The target is a colicin immunity domain-containing protein from Pseudomonas aeruginosa, or possibly one domain of it. Its binding site spans helices and adjoining loops, mixing aromatic, polar and charged side chains. The binder is a nanobody.

Target sequence: MSKAMVDLAKQLVESKIGGSEFASKFFSQWRAERASGQLRGDDKNLGSCLSELFSLADSCVDGERVNQSDLTEVELRAEVKSTLARFKYI

Starting nanobody: QVQLQESGGGLVQAGGSLRLSCAASGRAFSRLVMGWFRQAPGKEREFVAAVTKGFAGPYYADSVKGRFTISRDNAKNTVFLQMNSLKPEDTAVYYCAGSRNPFLLEEPEEYDYWGKGTQVTVSS

Modelled complex:
Amino acid sequence: MSKAMVDLAKQLVESKIGGSEFASKFFSQWRAERASGQLRGDDKNLGSCLSELFSLADSCVDGERVNQSDLTEVELRAEVKSTLARFKYI
Amino acid sequence: QVQLQESGGGLVQAGGSLRLSCAASGRAFSRLVMGWFRQAPGKEREFVAAVTKGFAGPYYADSVKGRFTISRDNAKNTVFLQMNSLKPEDTAVYYCAGSRNPFLLEEPEEYDYWGKGTQVTVSS
Repeated sequence: MSKAMVDLAKQLVESKIGGSEFASKFFSQWRAERASGQLRGDDKNLGSCLSELFSLADSCVDGERVNQSDLTEVELRAEVKSTLARFKYI
Repeated sequence: QVQLQESGGGLVQAGGSLRLSCAASGRAFSRLVMGWFRQAPGKEREFVAAVTKGFAGPYYADSVKGRFTISRDNAKNTVFLQMNSLKPEDTAVYYCAGSRNPFLLEEPEEYDYWGKGTQVTVSS
């Protein structure tokens, strides 16, 4: 696993990209790293952070809320910022 | 805290179809990533399919793409595996699994909850 998905999350927090772009690029990077065998790693802090970011990106809606767990862009940015801070990436 | 129970296994001829079900007990089903794994005698447990709680989409092992479909019904706390065009190499015990925050969706170690398994046997 690489820090590329953490770097995408930082761009979201810095408002350089929106929630929809974040989610799309996050899963694109995840799929690429899955295909190349890069998802495995020994960095438990990074692994735990990426697990939470995966769940947050999975919950991002590009429109009206469908489920109570769905996140708007504002909510997503706040949750991602909190996650990065807890895992010491910001 | 989640209990999983598979059903729908059995004996079927090659080219046939089966639908597996996995009933979950507990309140957290809708927050889980759900997966199917299988294990043939003498082999390691292998990933078959997973479905997330949201929009990442379903994921399939290459060996089952286009033949198998995973789905979930949160109102019934149930996940399904529709298996079409079955081959003898699909013969295995099929396990339902669940995880709250997996990252490596294909890895059995990422899953916290497991069923007891249901046998699928595909005869030639």

Numbering runs sequentially along each chain, without an antibody scheme. Initially, the binder's CDR2 loop meets the target around D58, while CDR3 lies near the target's W30, L39 and R40. All structures and binding outcomes here are computed, not measured. Every change is made in the binder, and each variant is compared with the baseline, the best design so far.

## Variant 1: A56G + Y59F

What happens when A56G + Y59F removes a methyl and a hydroxyl from CDR2?

Result: Predicted binding is greatly improved, and this variant becomes the baseline. Binder Y59 rested against the target's W30 and R31; phenylalanine also reaches target F27 and F54. Glycine gives up alanine's contact with target F27, keeps the backbone hydrogen bond to target D58 and adds one to target R31. Elsewhere, binder D62 gains a salt bridge to target R34. The loop may settle more closely against the aromatic surface, though neither change can be credited alone.

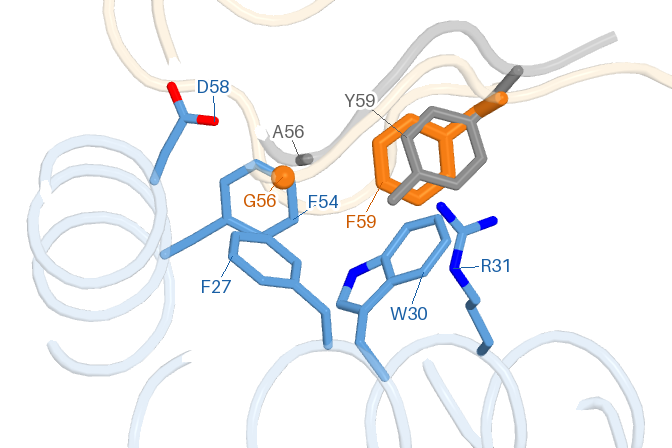
A56G + Y59F near target F27, W30, R31, F54 and D58, with old side chains gray, new ones orange and target residues blue. Each close-up shows one of several predicted models, with close polar atoms joined by dashes; only those that persist from model to model count as bonds in the text.

## Variant 2: T52Q

Can CDR2 take a longer polar side chain, as in T52Q?

Result: The variant ranks far lower. Threonine touches target F54 and hydrogen-bonds to target D58, whereas the glutamine version cannot be placed reliably on the target. A short side chain offering both a methyl and a hydroxyl probably suits this spot.

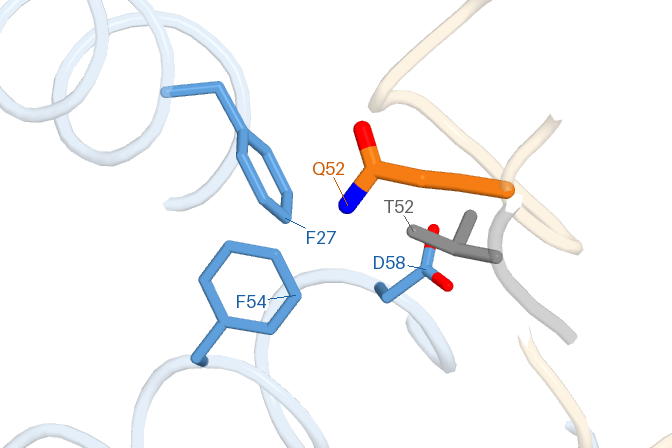
T52Q beside target F27, F54 and D58.

## Variant 3: F55D + L105P

How does F55D + L105P, changing CDR2 and CDR3 together, fare?

Result: Predicted binding is sharply reduced, and the binding arrangement becomes uncertain. In the baseline, binder F55 lies against target C60, V61, V66 and D70, and binder L105 covers target W30 and F54. Aspartate might be repelled by the acidic surroundings, and proline might distort CDR3. Either could be responsible.

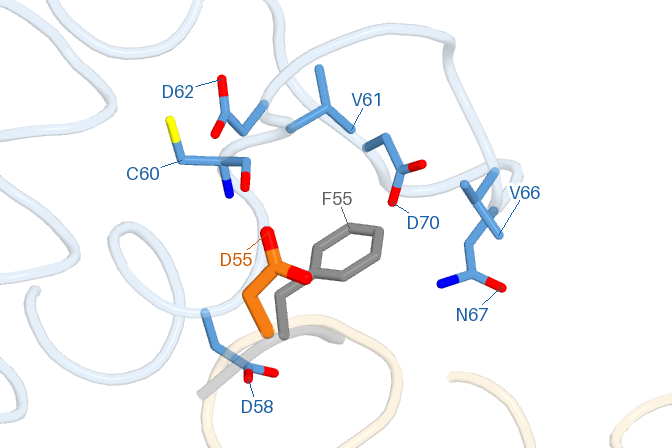
F55D, with the variant laid onto the earlier design's pose, near target D58, C60, V61, D62 and D70.

## Variant 4: T52K + E107W

What about T52K + E107W, a lysine in CDR2 and a tryptophan in CDR3?

Result: This pair scores far below the baseline. No dependable binding geometry emerges. The changes remove threonine's hydroxyl, which bonded to target D58, and glutamate's charge, which paired with target R40. The outcome fits a need for a compact residue at binder position 52, but the tryptophan may contribute too.

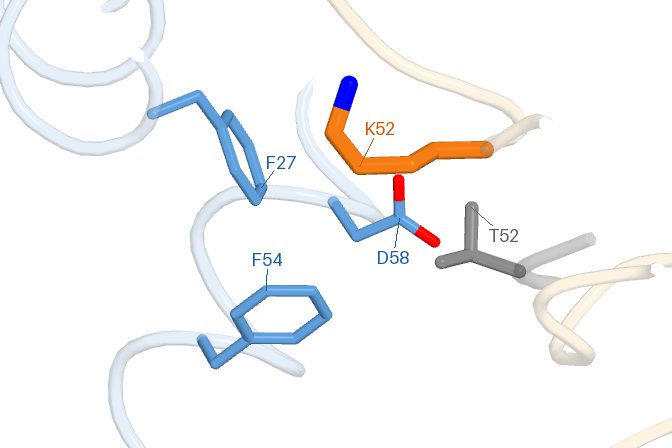
T52K beside target F27, F54 and D58.

## Variant 5: F55R

What follows when F55R puts a positive charge in place of a CDR2 ring?

Result: Predicted binding is improved, and F55R joins the baseline. Arginine leaves phenylalanine's contacts with target V61, V66 and D70, lies along target A23, D58 and C60, and hydrogen-bonds to target S20. The backbone bonds to target D58 survive. A long side chain with a positive, hydrogen-donating tip plausibly suits this polar, acidic neighbourhood.

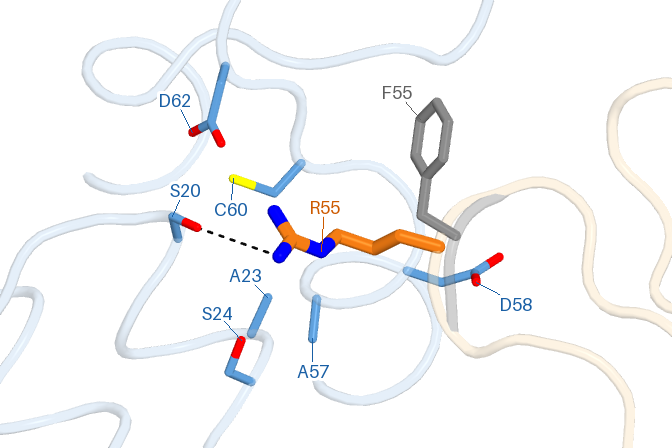
F55R among target S20, A23, D58, C60 and D62.

## Variant 6: G54L + F59Y

How does CDR2 respond to the added bulk of G54L + F59Y?

Result: The variant ranks lower. Leucine keeps glycine's backbone bond to target D58 and touches target S59, but neighbouring binder R55 loses its backbone-to-backbone bond with target D58. Tyrosine stays against target W30 and R31 while losing target F54. The loop's fit seems disturbed, though this pair cannot show by which change.

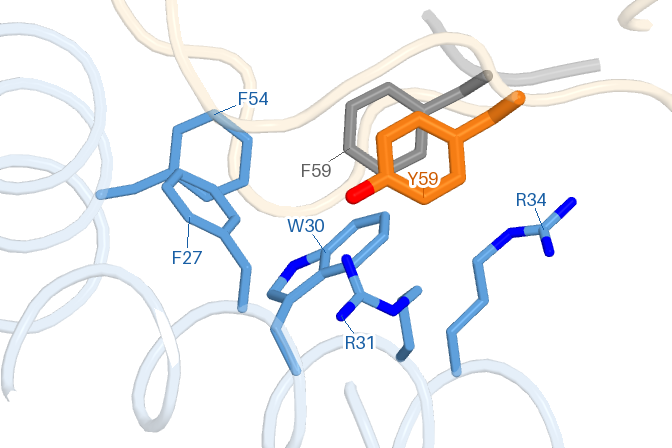
F59Y near target F27, W30, R31, R34 and F54.

## Variant 7: N101D

Does it matter if N101D turns a CDR3 amide into an acid?

Result: Predicted binding is essentially unchanged, so the baseline keeps asparagine. Both side chains hydrogen-bond to target S55. They are similar in shape and each can accept a bond from a hydroxyl, which may matter more here than charge.

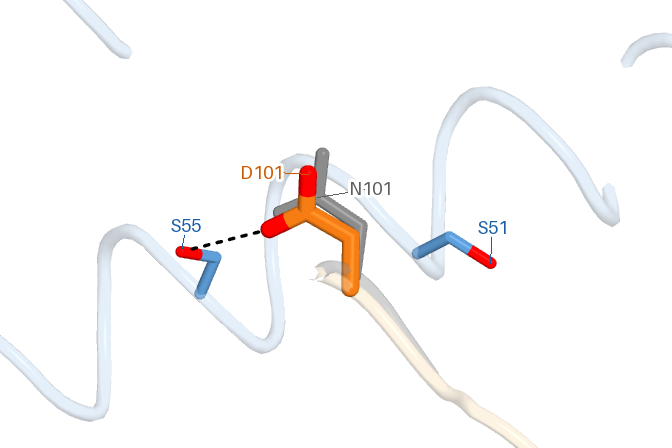
N101D beside target S51 and S55.

## Variant 8: G54L

What does G54L do by itself in CDR2?

Result: It scores below the baseline. Leucine retains the backbone bond to target D58 and presses against that residue, but the binder shifts. New hydrogen bonds form to target S69, while binder K53 loses one to target S55 and binder R55 loses its bond to target S20. Glycine probably allows a fit that a bulky side chain disrupts.

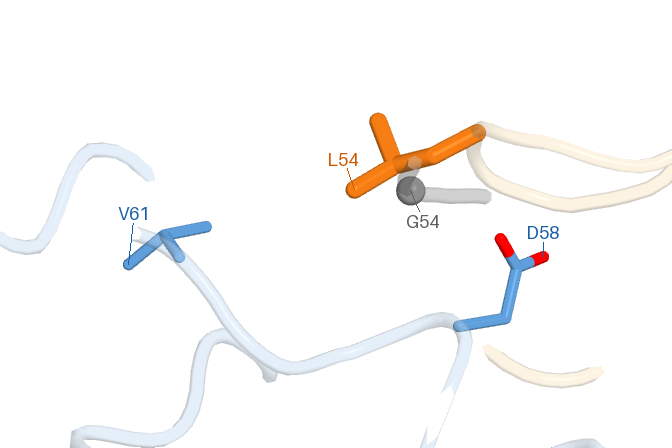
G54L near target D58 and V61.

## Variant 9: G54L + G56A

And if G54L + G56A replaces two CDR2 glycines at once?

Result: Predicted binding is greatly reduced. Both positions keep their backbone bonds, and the new side chains add contacts: leucine with target S59, alanine with target F27 and F54. Between them, however, binder R55 loses its bond to target S20 and its backbone pairing with target D58. The drop exceeds that of G54L alone, suggesting that even a methyl at binder position 56 is costly in this setting.

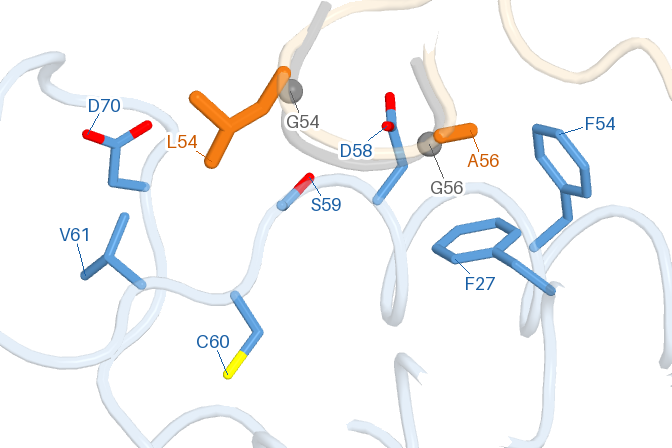
G54L + G56A near target F27, F54, D58 and S59.

## Variant 10: R55Q + F59Y

Where does R55Q + F59Y, with two neutral polar replacements in CDR2, rank?

Result: It ranks lower than the baseline. Glutamine preserves the backbone bonds to target D58 and bonds to the backbone of target C60, but lacks arginine's contacts with target S20 and A23. Tyrosine again loses target F54. Arginine's reach and charge may be missed, although the two effects cannot be separated.

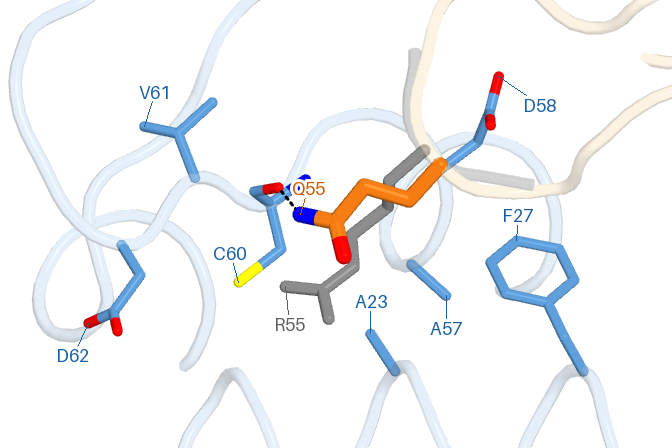
R55Q near target A23, D58, C60 and D62.

## Variant 11: N101G

What happens when N101G removes a CDR3 side chain altogether?

Result: The variant scores far below the baseline. Asparagine's hydrogen bond to target S55 gives way to a backbone bond to target S51, and binder F59 loses touch with target F54. Since aspartate is tolerated here, a short polar side chain appears important, perhaps also because glycine leaves the loop too flexible.

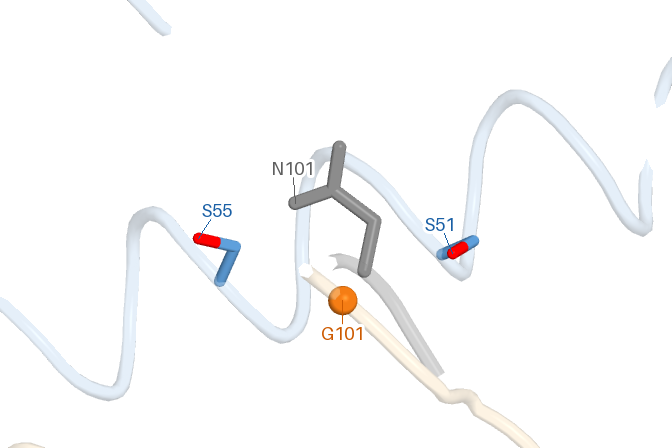
N101G beside target S51 and S55.

## Variant 12: R31N + F59L

What comes of R31N + F59L, changing CDR1 alongside CDR2?

Result: Predicted binding stays about level, and neither change is kept. Binder R31 had no lasting contact, whereas asparagine hydrogen-bonds to target S69. Leucine retains target W30 but trades target R31 and F54 for R34. A ring may be dispensable at binder position 59, or gains and losses may cancel.

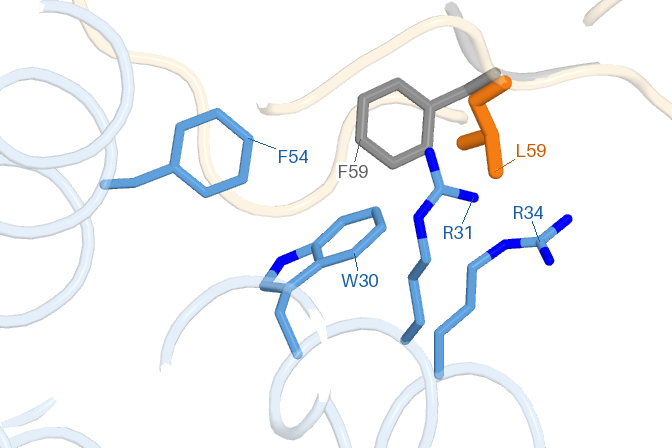
F59L near target W30, R31, R34 and F54.

## Variant 13: S30G

Does trimming CDR1 with S30G make a difference?

Result: The variant ranks about even with the baseline, which stands. Neither serine nor glycine touches the target consistently here, which probably explains the indifference.

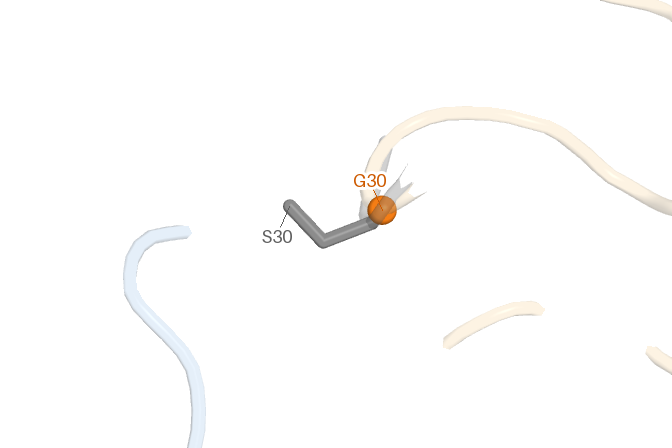
S30G, with no target residue close enough to be drawn.

## Variant 14: G57P

What does stiffening CDR2 with G57P do?

Result: Predicted binding is steeply reduced. Glycine only grazes target R31, and proline gains a backbone hydrogen bond to it. Yet binder R55 loses target S20, A23 and its backbone pairing with D58. Proline's restricted backbone likely reshapes the loop at the expense of contacts two residues away.

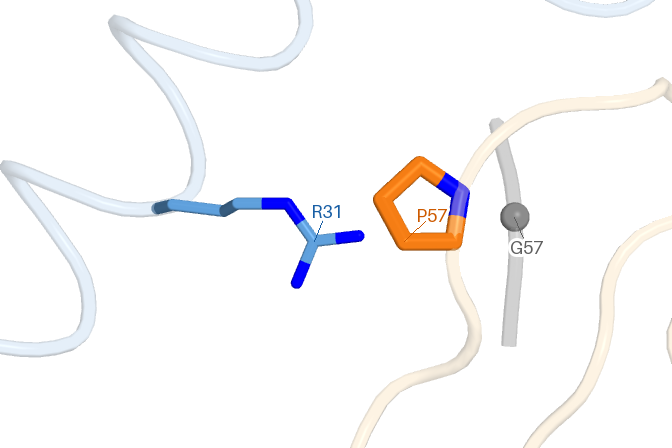
G57P beside target R31.

## Variant 15: P102R + L105F

How does CDR3 handle the larger side chains of P102R + L105F?

Result: The pair ranks far lower. Proline only brushes target S51 and F54, while arginine lies against target F54 and S55. Phenylalanine meets target W30 and F54, just as leucine did. These contacts do not explain the drop; crowding or the loss of proline's rigidity are possibilities.

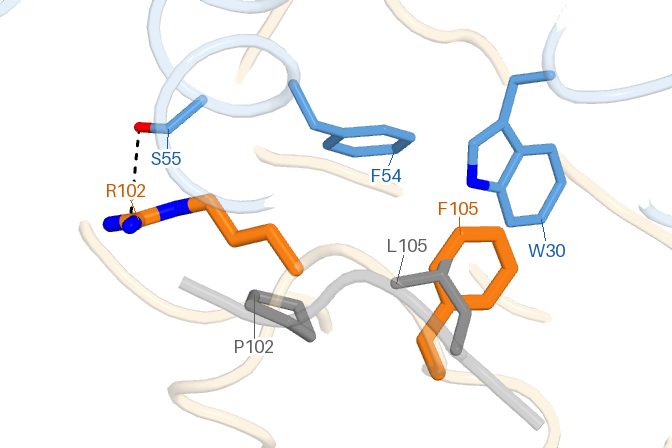
P102R + L105F near target W30, F54 and S55.

## Variant 16: P58T + F59Y

What happens when P58T + F59Y alters two adjacent CDR2 residues?

Result: Predicted binding is improved, and both changes enter the baseline. Threonine loses proline's backbone bond to target R31 and makes no lasting contact. Tyrosine gives up target F54 but keeps W30 and R31, adds R34 and hydrogen-bonds to target R31. Binder K53 also gains contacts with target D58 and S59. F59Y appeared in two lower-ranking pairs, so its value may depend on context: removing proline could let the loop reposition the ring. Neither change is tested alone.

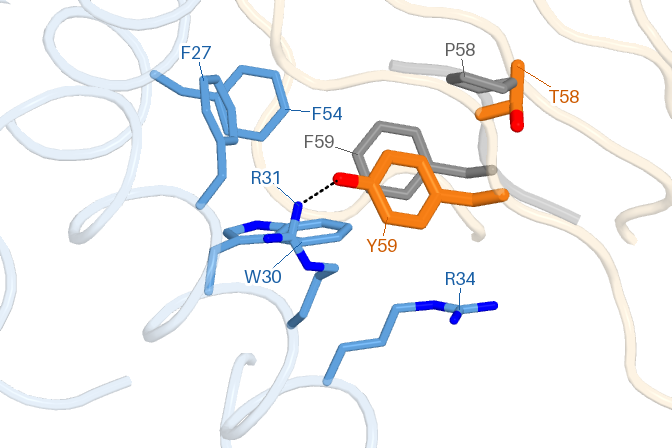
P58T + F59Y near target F27, W30, R31, R34 and F54.

## What this target wants

Variant 16 is the best design overall and ranks far higher than the start, with a confidently predicted interface. It carries F55R + A56G + P58T, while position 59 has returned to tyrosine.

Final nanobody: QVQLQESGGGLVQAGGSLRLSCAASGRAFSRLVMGWFRQAPGKEREFVAAVTKGRGGTYYADSVKGRFTISRDNAKNTVFLQMNSLKPEDTAVYYCAGSRNPFLLEEPEEYDYWGKGTQVTVSS

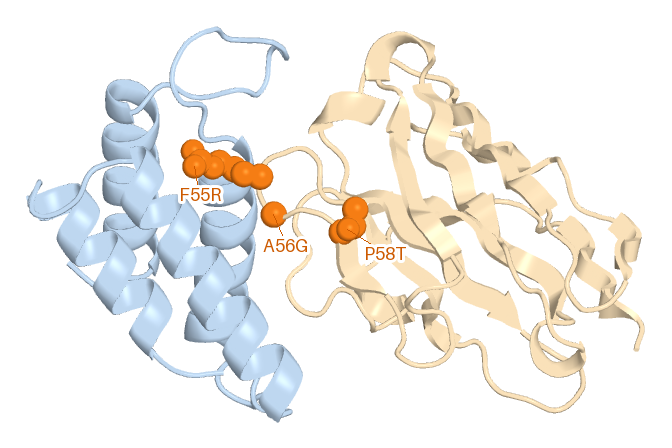
The final complex, with the target pale blue, the binder pale orange and side chains that differ from the start shown as orange spheres.

The predictions favor a CDR2 that holds target D58 through the hydroxyl of binder T52 and the backbone of binder residues 53 to 56. That appears to call for compact threonine at 52 and glycines at 54, 56 and 57. Arginine suits binder position 55, reaching target S20 and, in the final design, forming a salt bridge with target D62. Binder position 59 covers target W30 with a ring or leucine, and fares best as tyrosine paired with T58.

In CDR3, the predictions favor asparagine or aspartate at 101, facing target S55. Binder F103 sits in a hydrophobic patch including target M5, W30, L39, L50 and F54, supported by binder L104 and L105. Binder E106 and E107 pair with target R34 and R40. These hydrophobic and acidic residues persist in the final interface, though none is tested individually.

The changes to avoid, by these predictions, are long side chains at binder position 52, bulk at 54, proline at 57 and glycine at 101, along with the pairs F55D + L105P and P102R + L105F. An added contact seems worth little here if it disturbs the loop's hold around target D58.